Student: How does a binder grip a site where a tryptophan and a few other greasy side chains lie among acids, bases and exposed loop backbone? The target is a competence protein from Bacillaceae, possibly a single domain of it.

Target sequence: MSRILPHYEINERTMALLPSNNISYETIAMETDQTLYIEKTPFEIIKRGCLDNFCSFEGRRESIKYLTGFSRKVPIPISIYRNIFAFPTRALKDWKCGWIFYNHVESIVEDVSRYHQTLVIFKNGNQIKMDVTILELLKQLERTSLIKSLSSGALRS

Starting minibinder: MKITLLKEDPKHAKLKVEDGEDVYYVLIYRRKGEAHIFKQSPYDEEDAVEIAVLPLEEFERLIQ

Computed backbone of the complex, before any changes:
């Protein structure tokens, strides 16, 4: 029943881009009110989202590295005006790398009912399970918060 | 040149390629028929930049 789309355009409803082991698609795109299945990889979707918003992924990454000193799993402001900020869950050289969209995140917690499983809880109540530690995801959340603050000029003055 | 298979599943493989002092990581997407190539920073093992996306057959010719 799921339709598989050849590509996906990042938008204000995008909450997560998750890698998939399904034979037919590479990405699960979670939106606030629907789930889509995409042939393009999460990183391909991010790169296109960056270009659609007038600057390449690498250009954005280099700018953030300059401003913050972050060099690993660098969070990316895809569109400051649209309030779209995303952070990777793993290294880009890992096909298990997913992307989480900062402004949709309510909290990150451990699932006490399951072997310290990390949960990302979105503002709409949806949840995803992650095989990355809570400390790593909280670090990414904090790093993205700093980038968002810098984009408003609050810390550069 | 030394090539090491780091992990794989039915859809993917990850290779480490060492060529002199340069280190690359290659993600193979079997169904797409593509190799996505990342060059590792000499200063930070976790800092890698995607430098190319090649058809698998082109990548295979480069590494013989």
């Amino acid at each position: 029943m799921s339709r598989i789309l050849p590509h996906y355009e990042i938008n204000e409803r995008t909450m997560a881009l998750l890698p998939s082991n399904n034979i037919s698609y590479e990405t699960i795109a979670m939106e606030t009110d629907q789930t889509l299945y995409i042939e393009k990889t999460p990183f391909e979707i991010i790169k296109r989202g960056c270009l659609d918003n007038f600057c390449s992924f690498e250009g954005r990454r280099e700018s953030i590295k300059y401003l913050t000193g972050f060099s690993r799993k660098v969070p990316i402001p895809i569109s400051i005006y649209r309030n779209i900020f995303a952070f990777p869950t793993r290294a880009l050289k890992d096909w298990k790398c997913g992307w989480i969209f900062y402004n949709h995140v309510e909290s990150i917690v451990e699932d006490v009912s399951r072997y310290h499983q990390t949960l990302v809880i979105f503002k709409n109540g949806n949840q995803i399970k992650m095989d990355v530690t809570i400390l790593e995801l909280l670090k990414q959340l904090e790093r993205t918060s700093l980038i968002k603050s810098l984009s408003s000029g609050a810390l550069r003055s | 040149m030394k090539i090491t298979l780091l992990k794989e599943d039915p859809k993917h493989a990850k290779l480490k390629v060492e060529d002199g002092e340069d280190v690359y990581y290659v993600l193979i997407y079997r169904r797409k028929g593509e190799a996505h190539i990342f060059k590792q920073s000499p200063y930070d093992e976790e800092d890698a930049v995607e430098i190319a996306v090649l058809p698998l057959e082109e990548f295979e010719r480069l590494i013989q």

Tutor: It has to cover the nonpolar surface while giving buried polar groups partners. Every structure and outcome here is computed, not measured. Swaps always refer to the binder, and each variant is built on and compared with the incumbent, the best design so far.

Student: Take F38→W, Q40→M, D44→E and E50→A. On the strands, F38 rests against target F43, L92 and K93, Q40 grazes K93, and E50 meets target F43 and K47. Loop residue D44 bonds to target S71 and R72. Does this strengthen or weaken the complex?

Tutor: It weakens it greatly in the prediction, leaving no reliable placement. Tryptophan may be too bulky, and alanine cannot keep the salt bridge to target K47.

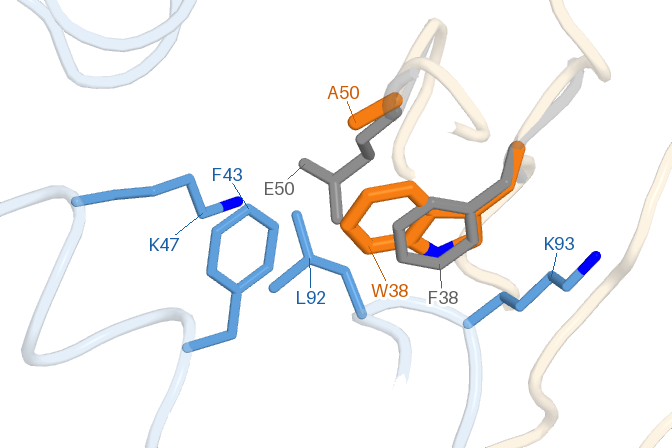
F38→W and E50→A overlaid on the incumbent's pose, with old side chains gray, new ones orange, and target F43, K47, L92 and K93 blue. Here and below, any dashes link polar atoms that lie close in one sampled model; the description keeps to bonds found in a majority of the models.

Student: What about Y24→F, K32→Q, H36→P and V49→E? Binder Y24 has no steady partner, K32 and H36 contact target E44, and V49 touches target E58. Keep or toss?

Tutor: Toss; predicted binding worsens sharply, with no dependable pose. Proline may disrupt the fourth strand, and the new glutamate could repel target E58.

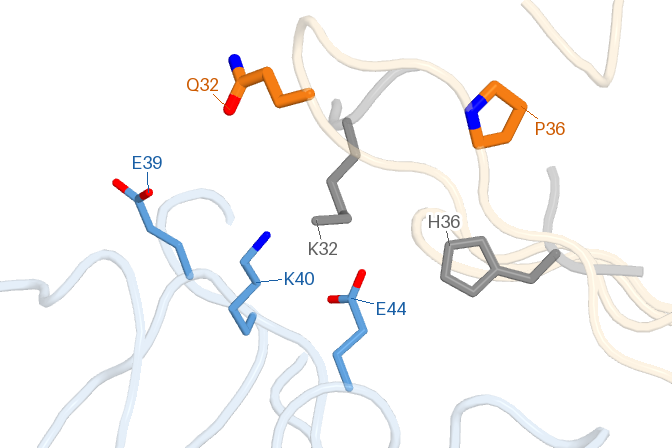
K32→Q and H36→P overlaid on the incumbent's pose, near target E39, K40 and E44.

Student: In the sheet, D9 hydrogen-bonds to target W95, Y29 lies against target E26, T41 and W95, and E34 sits near target E44. Which way do D9→E, Y29→N and E34→V push binding?

Tutor: Steeply downward, by prediction, and the docking becomes uncertain. Asparagine may be too short to reach the tyrosine's partners.

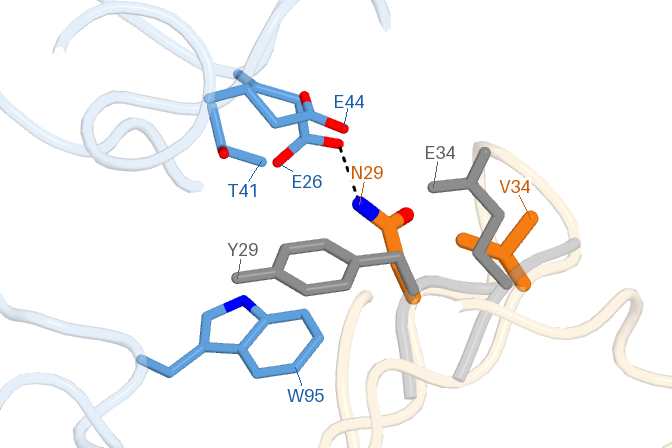
Y29→N and E34→V with target E26, T41, E44 and W95.

Student: Consider E8→W, D9→I, A13→W and D47→Q. E8 and A13 skim target W95, D9 bonds to it, and loop residue D47 pairs with target R61 and K65. Stronger or weaker?

Tutor: Much weaker, as modelled, with no convincing complex. Glutamine gives up the salt bridges, and the added tryptophans may crowd the sheet's edge.

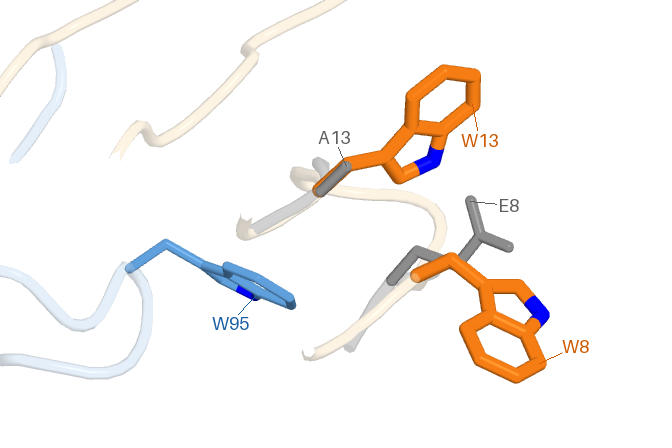
E8→W and A13→W overlaid on the incumbent's pose, beside target W95.

Student: L27, on the third strand, leans on target K93, D94 and W95. E46 touches target R72, and V53 brushes target K47. Do we keep L27→A, E46→N and V53→L?

Tutor: Toss them; expected binding is far worse, and no placement is trustworthy. Alanine probably leaves a gap where leucine covers the target's tryptophan and the carbon chain of its lysine.

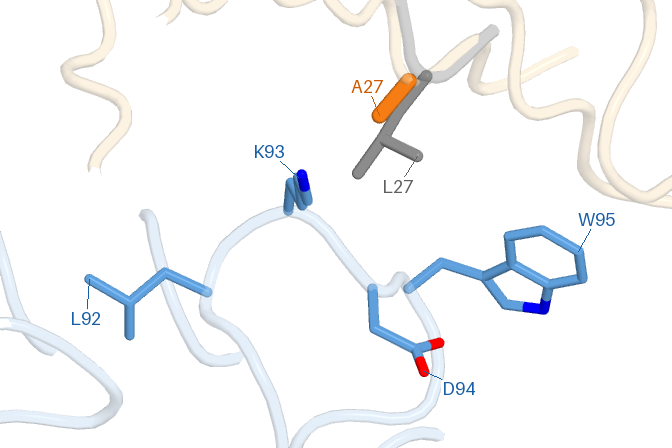
L27→A with target L92, K93, D94 and W95.

Student: Now E8→D, L27→V, K32→L and E50→Q. E8 grazes target W95, L27 covers target K93 through W95, and K32 and E50 form salt bridges to target E44 and K47 respectively. Where does binding go?

Tutor: Downward, in the prediction. V27 loses target D94, L32 trades its salt bridge for contact with target E26, and Q50 holds target K47 by a hydrogen bond. Binder R31 gains target S24, but K7 loses its bridge to target D94, K14 its bond to the target K93 backbone, and Y29 its contact with target E26. The lost polar pairings plausibly outweigh the gains.

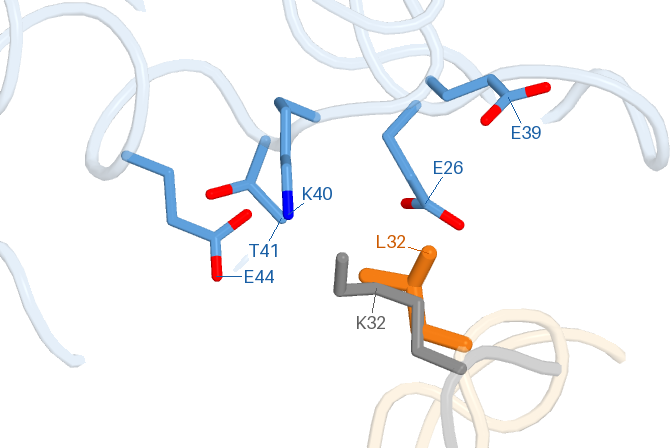
K32→L with target E26, E39, K40, T41 and E44.

Student: Loop residue R31 bonds to the backbone of target I23, while A13 just reaches target W95, and A48 target R61 and K93. Do A13→R, R31→E and A48→I strengthen or weaken the complex?

Tutor: They are predicted to weaken it severely, leaving its geometry unresolved. Glutamate cannot donate hydrogen bonds as arginine does, and either alanine's replacement may lack room.

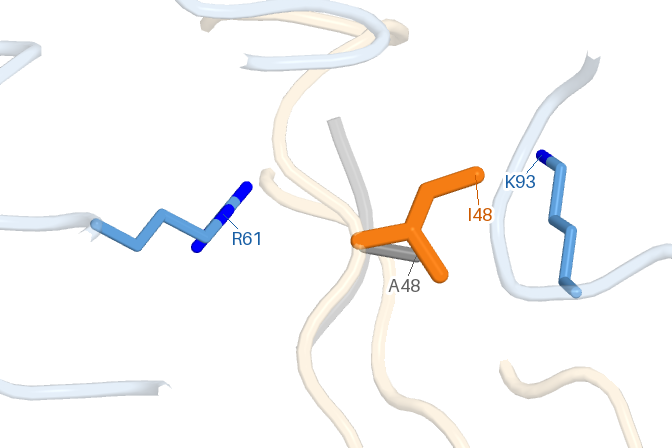
A48→I overlaid on the incumbent's pose, near target R61 and K93.

Student: Try E8→I, H12→M, A13→W and D44→E. E8 and A13 skim target W95, H12 on the second strand hydrogen-bonds to target E26 and W95, and D44 engages target S71 and R72. Keep or toss?

Tutor: Toss; computed binding falls a long way, without a credible pose. Losing histidine's hydrogen bonds is one possible cause.

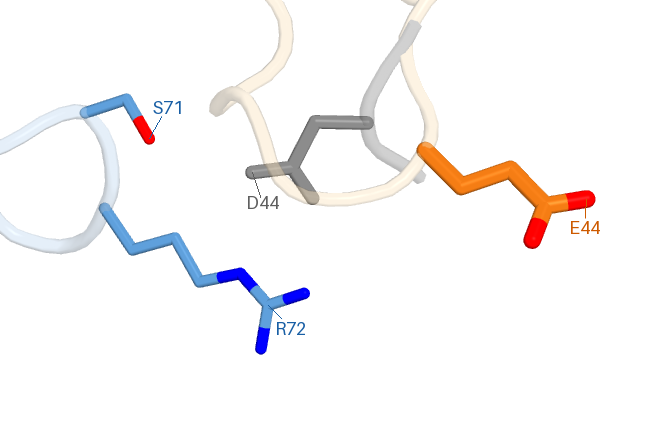
D44→E overlaid on the incumbent's pose, beside target S71 and R72.

Student: With D9 and A13 by target W95, R31 on target I23, and E50 against target F43 and K47, which way do D9→L, A13→F, R31→V and E50→S move binding?

Tutor: Far downward, as predicted, with no settled arrangement. Removing several charged side chains may strand their polar partners.

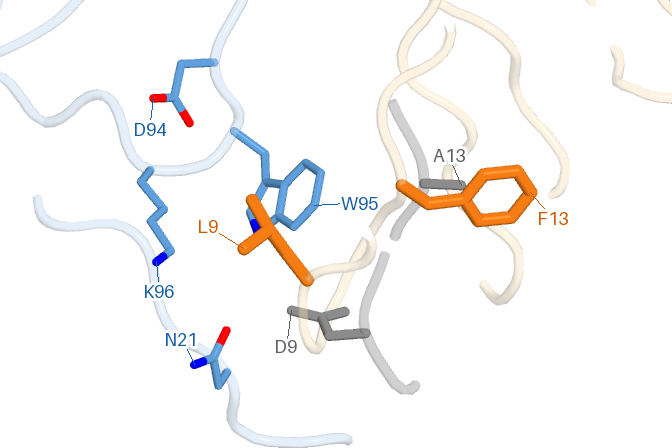
D9→L and A13→F overlaid on the incumbent's pose, near target N21, D94, W95 and K96.

Student: Next come K11→Y, D44→Y, D47→W and A48→W. Loop residue K11 bonds to the backbone of target S20, N22 and Y25 and pairs with target E26. D44 pairs with target R72, D47 with target R61 and K65, and A48 grazes R61. Stronger or weaker?

Tutor: Far weaker in the model, which cannot place the binder reliably. Aromatic rings probably cannot stand in for an ammonium group among backbone oxygens, or for acids facing a basic patch.

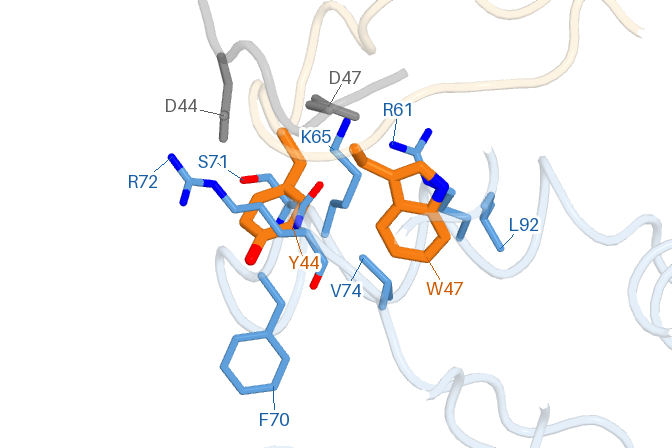
D47→W and D44→Y overlaid on the incumbent's pose, near target R61, K65, S71 and R72.

Student: And I28→V with K32→Q, H36→P and V49→E? I28 has no steady partner, K32 and H36 meet target E44, and V49 meets target E58. Worth keeping?

Tutor: No; predicted binding is much worse and the pose is uncertain. The same trio also fares badly alongside Y24→F, which suggests the trouble lies within it, perhaps with the proline.

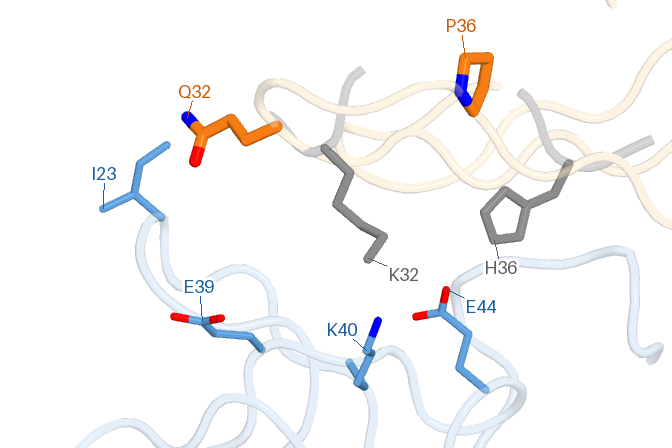
K32→Q and H36→P overlaid on the incumbent's pose, near target I23, E39, K40 and E44.

Student: D9 holds target W95, E46 touches target R72, and D47 bridges target R61 and K65. In which direction do D9→P, E46→R and D47→E push binding?

Tutor: Sharply downward, by prediction, with no clear docking. Proline could distort the first strand, and the new arginine could repel target R72.

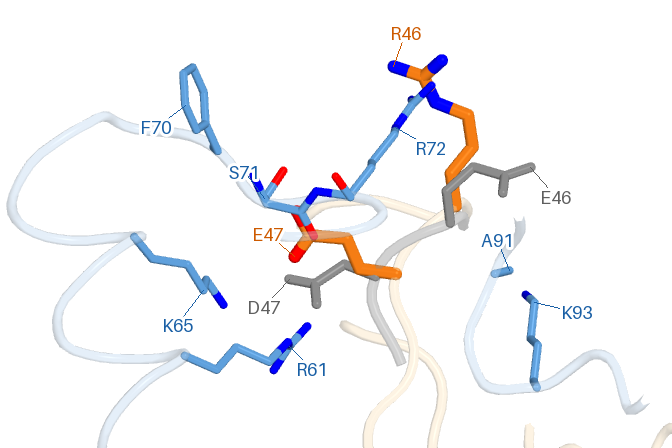
E46→R and D47→E overlaid on the incumbent's pose, near target R61, K65, S71 and R72.

Student: Take K7→E, R31→K and D47→E. K7, on the first strand, pairs with target D94 and touches W95. R31 bonds to target I23, and D47 to target R61 and K65. Does this strengthen or weaken the complex?

Tutor: It strengthens the modelled complex and becomes the incumbent. E7 pairs with target K96, though it sits near the like charge of D94. K31 and E47 preserve the backbone bond and salt bridges, and binder K32 gains contact with target T41. Glutamate's longer reach may suit the basic patch, but no swap is isolated, and D47→E does not rescue the previous variant.

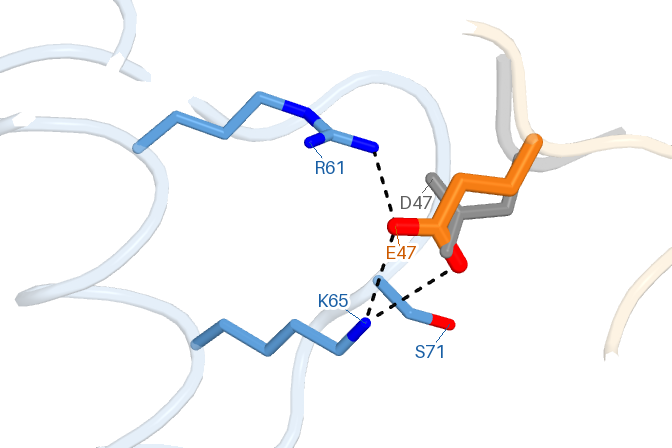
D47→E with target R61, K65 and S71.

Student: On that incumbent, consider Y29→Q, K32→S, E34→Q and A48→S. Y29 lies against target E26, T41 and W95. K32 pairs with target E44 but sits near target K40, E34 is near E44 too, and A48 skims target R61 and K93. Keep or toss?

Tutor: Keep; predicted binding improves, making this the incumbent. Q29 hydrogen-bonds to target E26 while still touching T41 and W95. Binder K11 and H12 settle against target E26, and A13 gains a backbone hydrogen bond to target W95. S32, Q34 and S48 make little or no contact, and E7 loses its partners. The new bonds and fewer like-charge encounters may together outweigh the lost salt bridges.

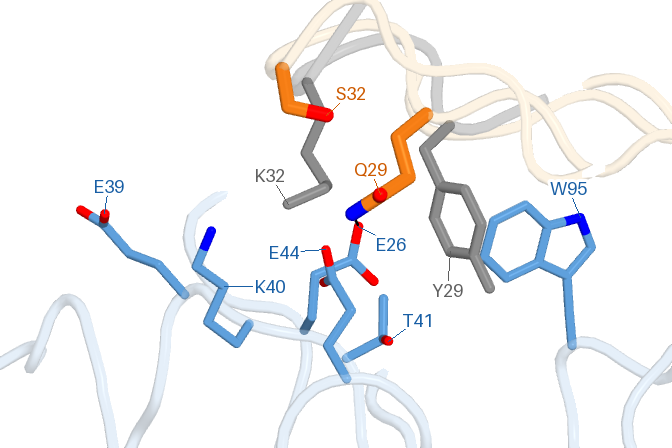
Y29→Q and K32→S with target E26, K40, T41, E44 and W95.

Student: Now L27→E, Q29→L, F38→H and E47→I. L27 covers target K93 and W95, Q29 bonds to target E26, F38 rests on target F43, L92 and K93, and E47 pairs with target R61 and K65. Up or down?

Tutor: Far down in the prediction, with no reliable pose. This puts polar groups on greasy surface and greasy groups against charges, probably a mismatch both ways.

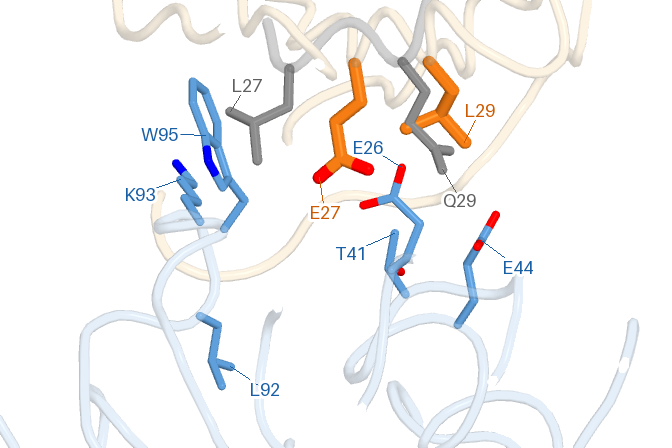
L27→E and Q29→L with target E26, T41, L92, K93 and W95.

Student: I28 grazes target W95, loop residue E45 grazes target K93, and E47 touches target S71 while bridging R61 and K65. Do I28→V, E45→D and E47→D strengthen or weaken things?

Tutor: They weaken predicted binding greatly. Yet D47 keeps both salt bridges, losing only target S71. Binder D45 and Q40 even gain hydrogen bonds to target K93, and D44 gains packing against target R72. The contacts don't explain so large a drop.

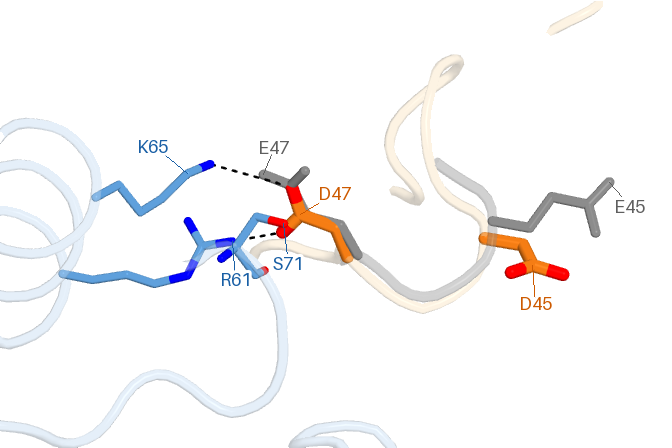
E47→D and E45→D with target R61, K65 and S71.

Student: What of K11→I, K31→F, E46→A and E47→Q? K11 grips the target loop around N22 as well as E26, K31 now just brushes target S24, E46 pairs with target R72, and E47 with target R61 and K65. Keep or toss?

Tutor: Toss; expected binding worsens greatly, and no placement is convincing. Stripping charged anchors from separate binder loops is the likely reason.

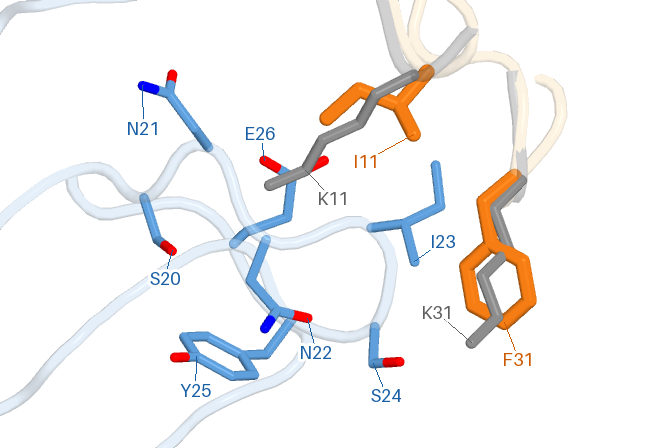
K11→I and K31→F overlaid on the incumbent's pose, beside target S20 through E26.

Student: Which design comes out best overall?

Tutor: The one carrying K7→E, R31→K and D47→E, followed by Y29→Q, K32→S, E34→Q and A48→S. It is predicted to bind far better than the start, with a confidently modelled interface.

Its sequence: MKITLLEEDPKHAKLKVEDGEDVYYVLIQRKSGQAHIFKQSPYDEEESVEIAVLPLEEFERLIQ

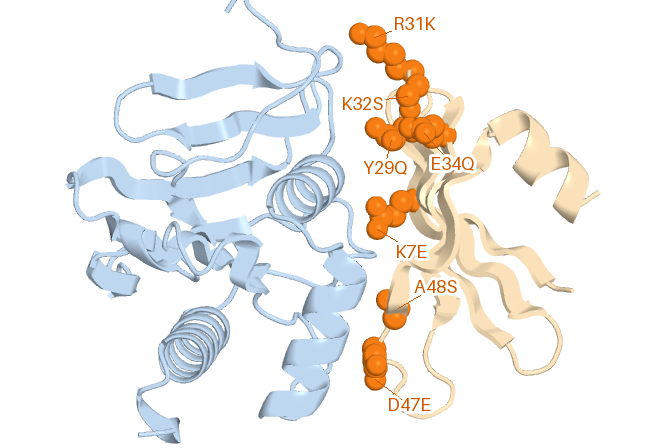
The whole final complex, with the target pale blue, the binder pale orange and side chains that differ from the start as orange spheres.

Student: So what does this target want from a binder?

Tutor: The predictions favor a nonpolar center ringed by matched polar groups, though the swaps come in bundles, so each preference is an inference. In the center, binder L27 and F38 cover target K93, W95, F43 and L92, helped by binder Y25. Alongside, binder A13 and K14 make hydrogen bonds involving backbone at target W95 and K93.

Around target E26, they favor a lysine at binder position 11, which also bonds to the neighboring loop backbone, and hydrogen-bond donors at 12 and 29, here histidine and glutamine. The target's bases call for acids: binder D44 and E46 for R72, E47 for R61 and K65, and E50 for K47. Near target K40 and E44, neutral polar residues at binder 32 and 34 appear to suit the mixed charges.

The predictions disfavor variants that put proline in strands, add bulk at binder 13 or 48, shrink L27, or replace those charged anchors with greasy side chains.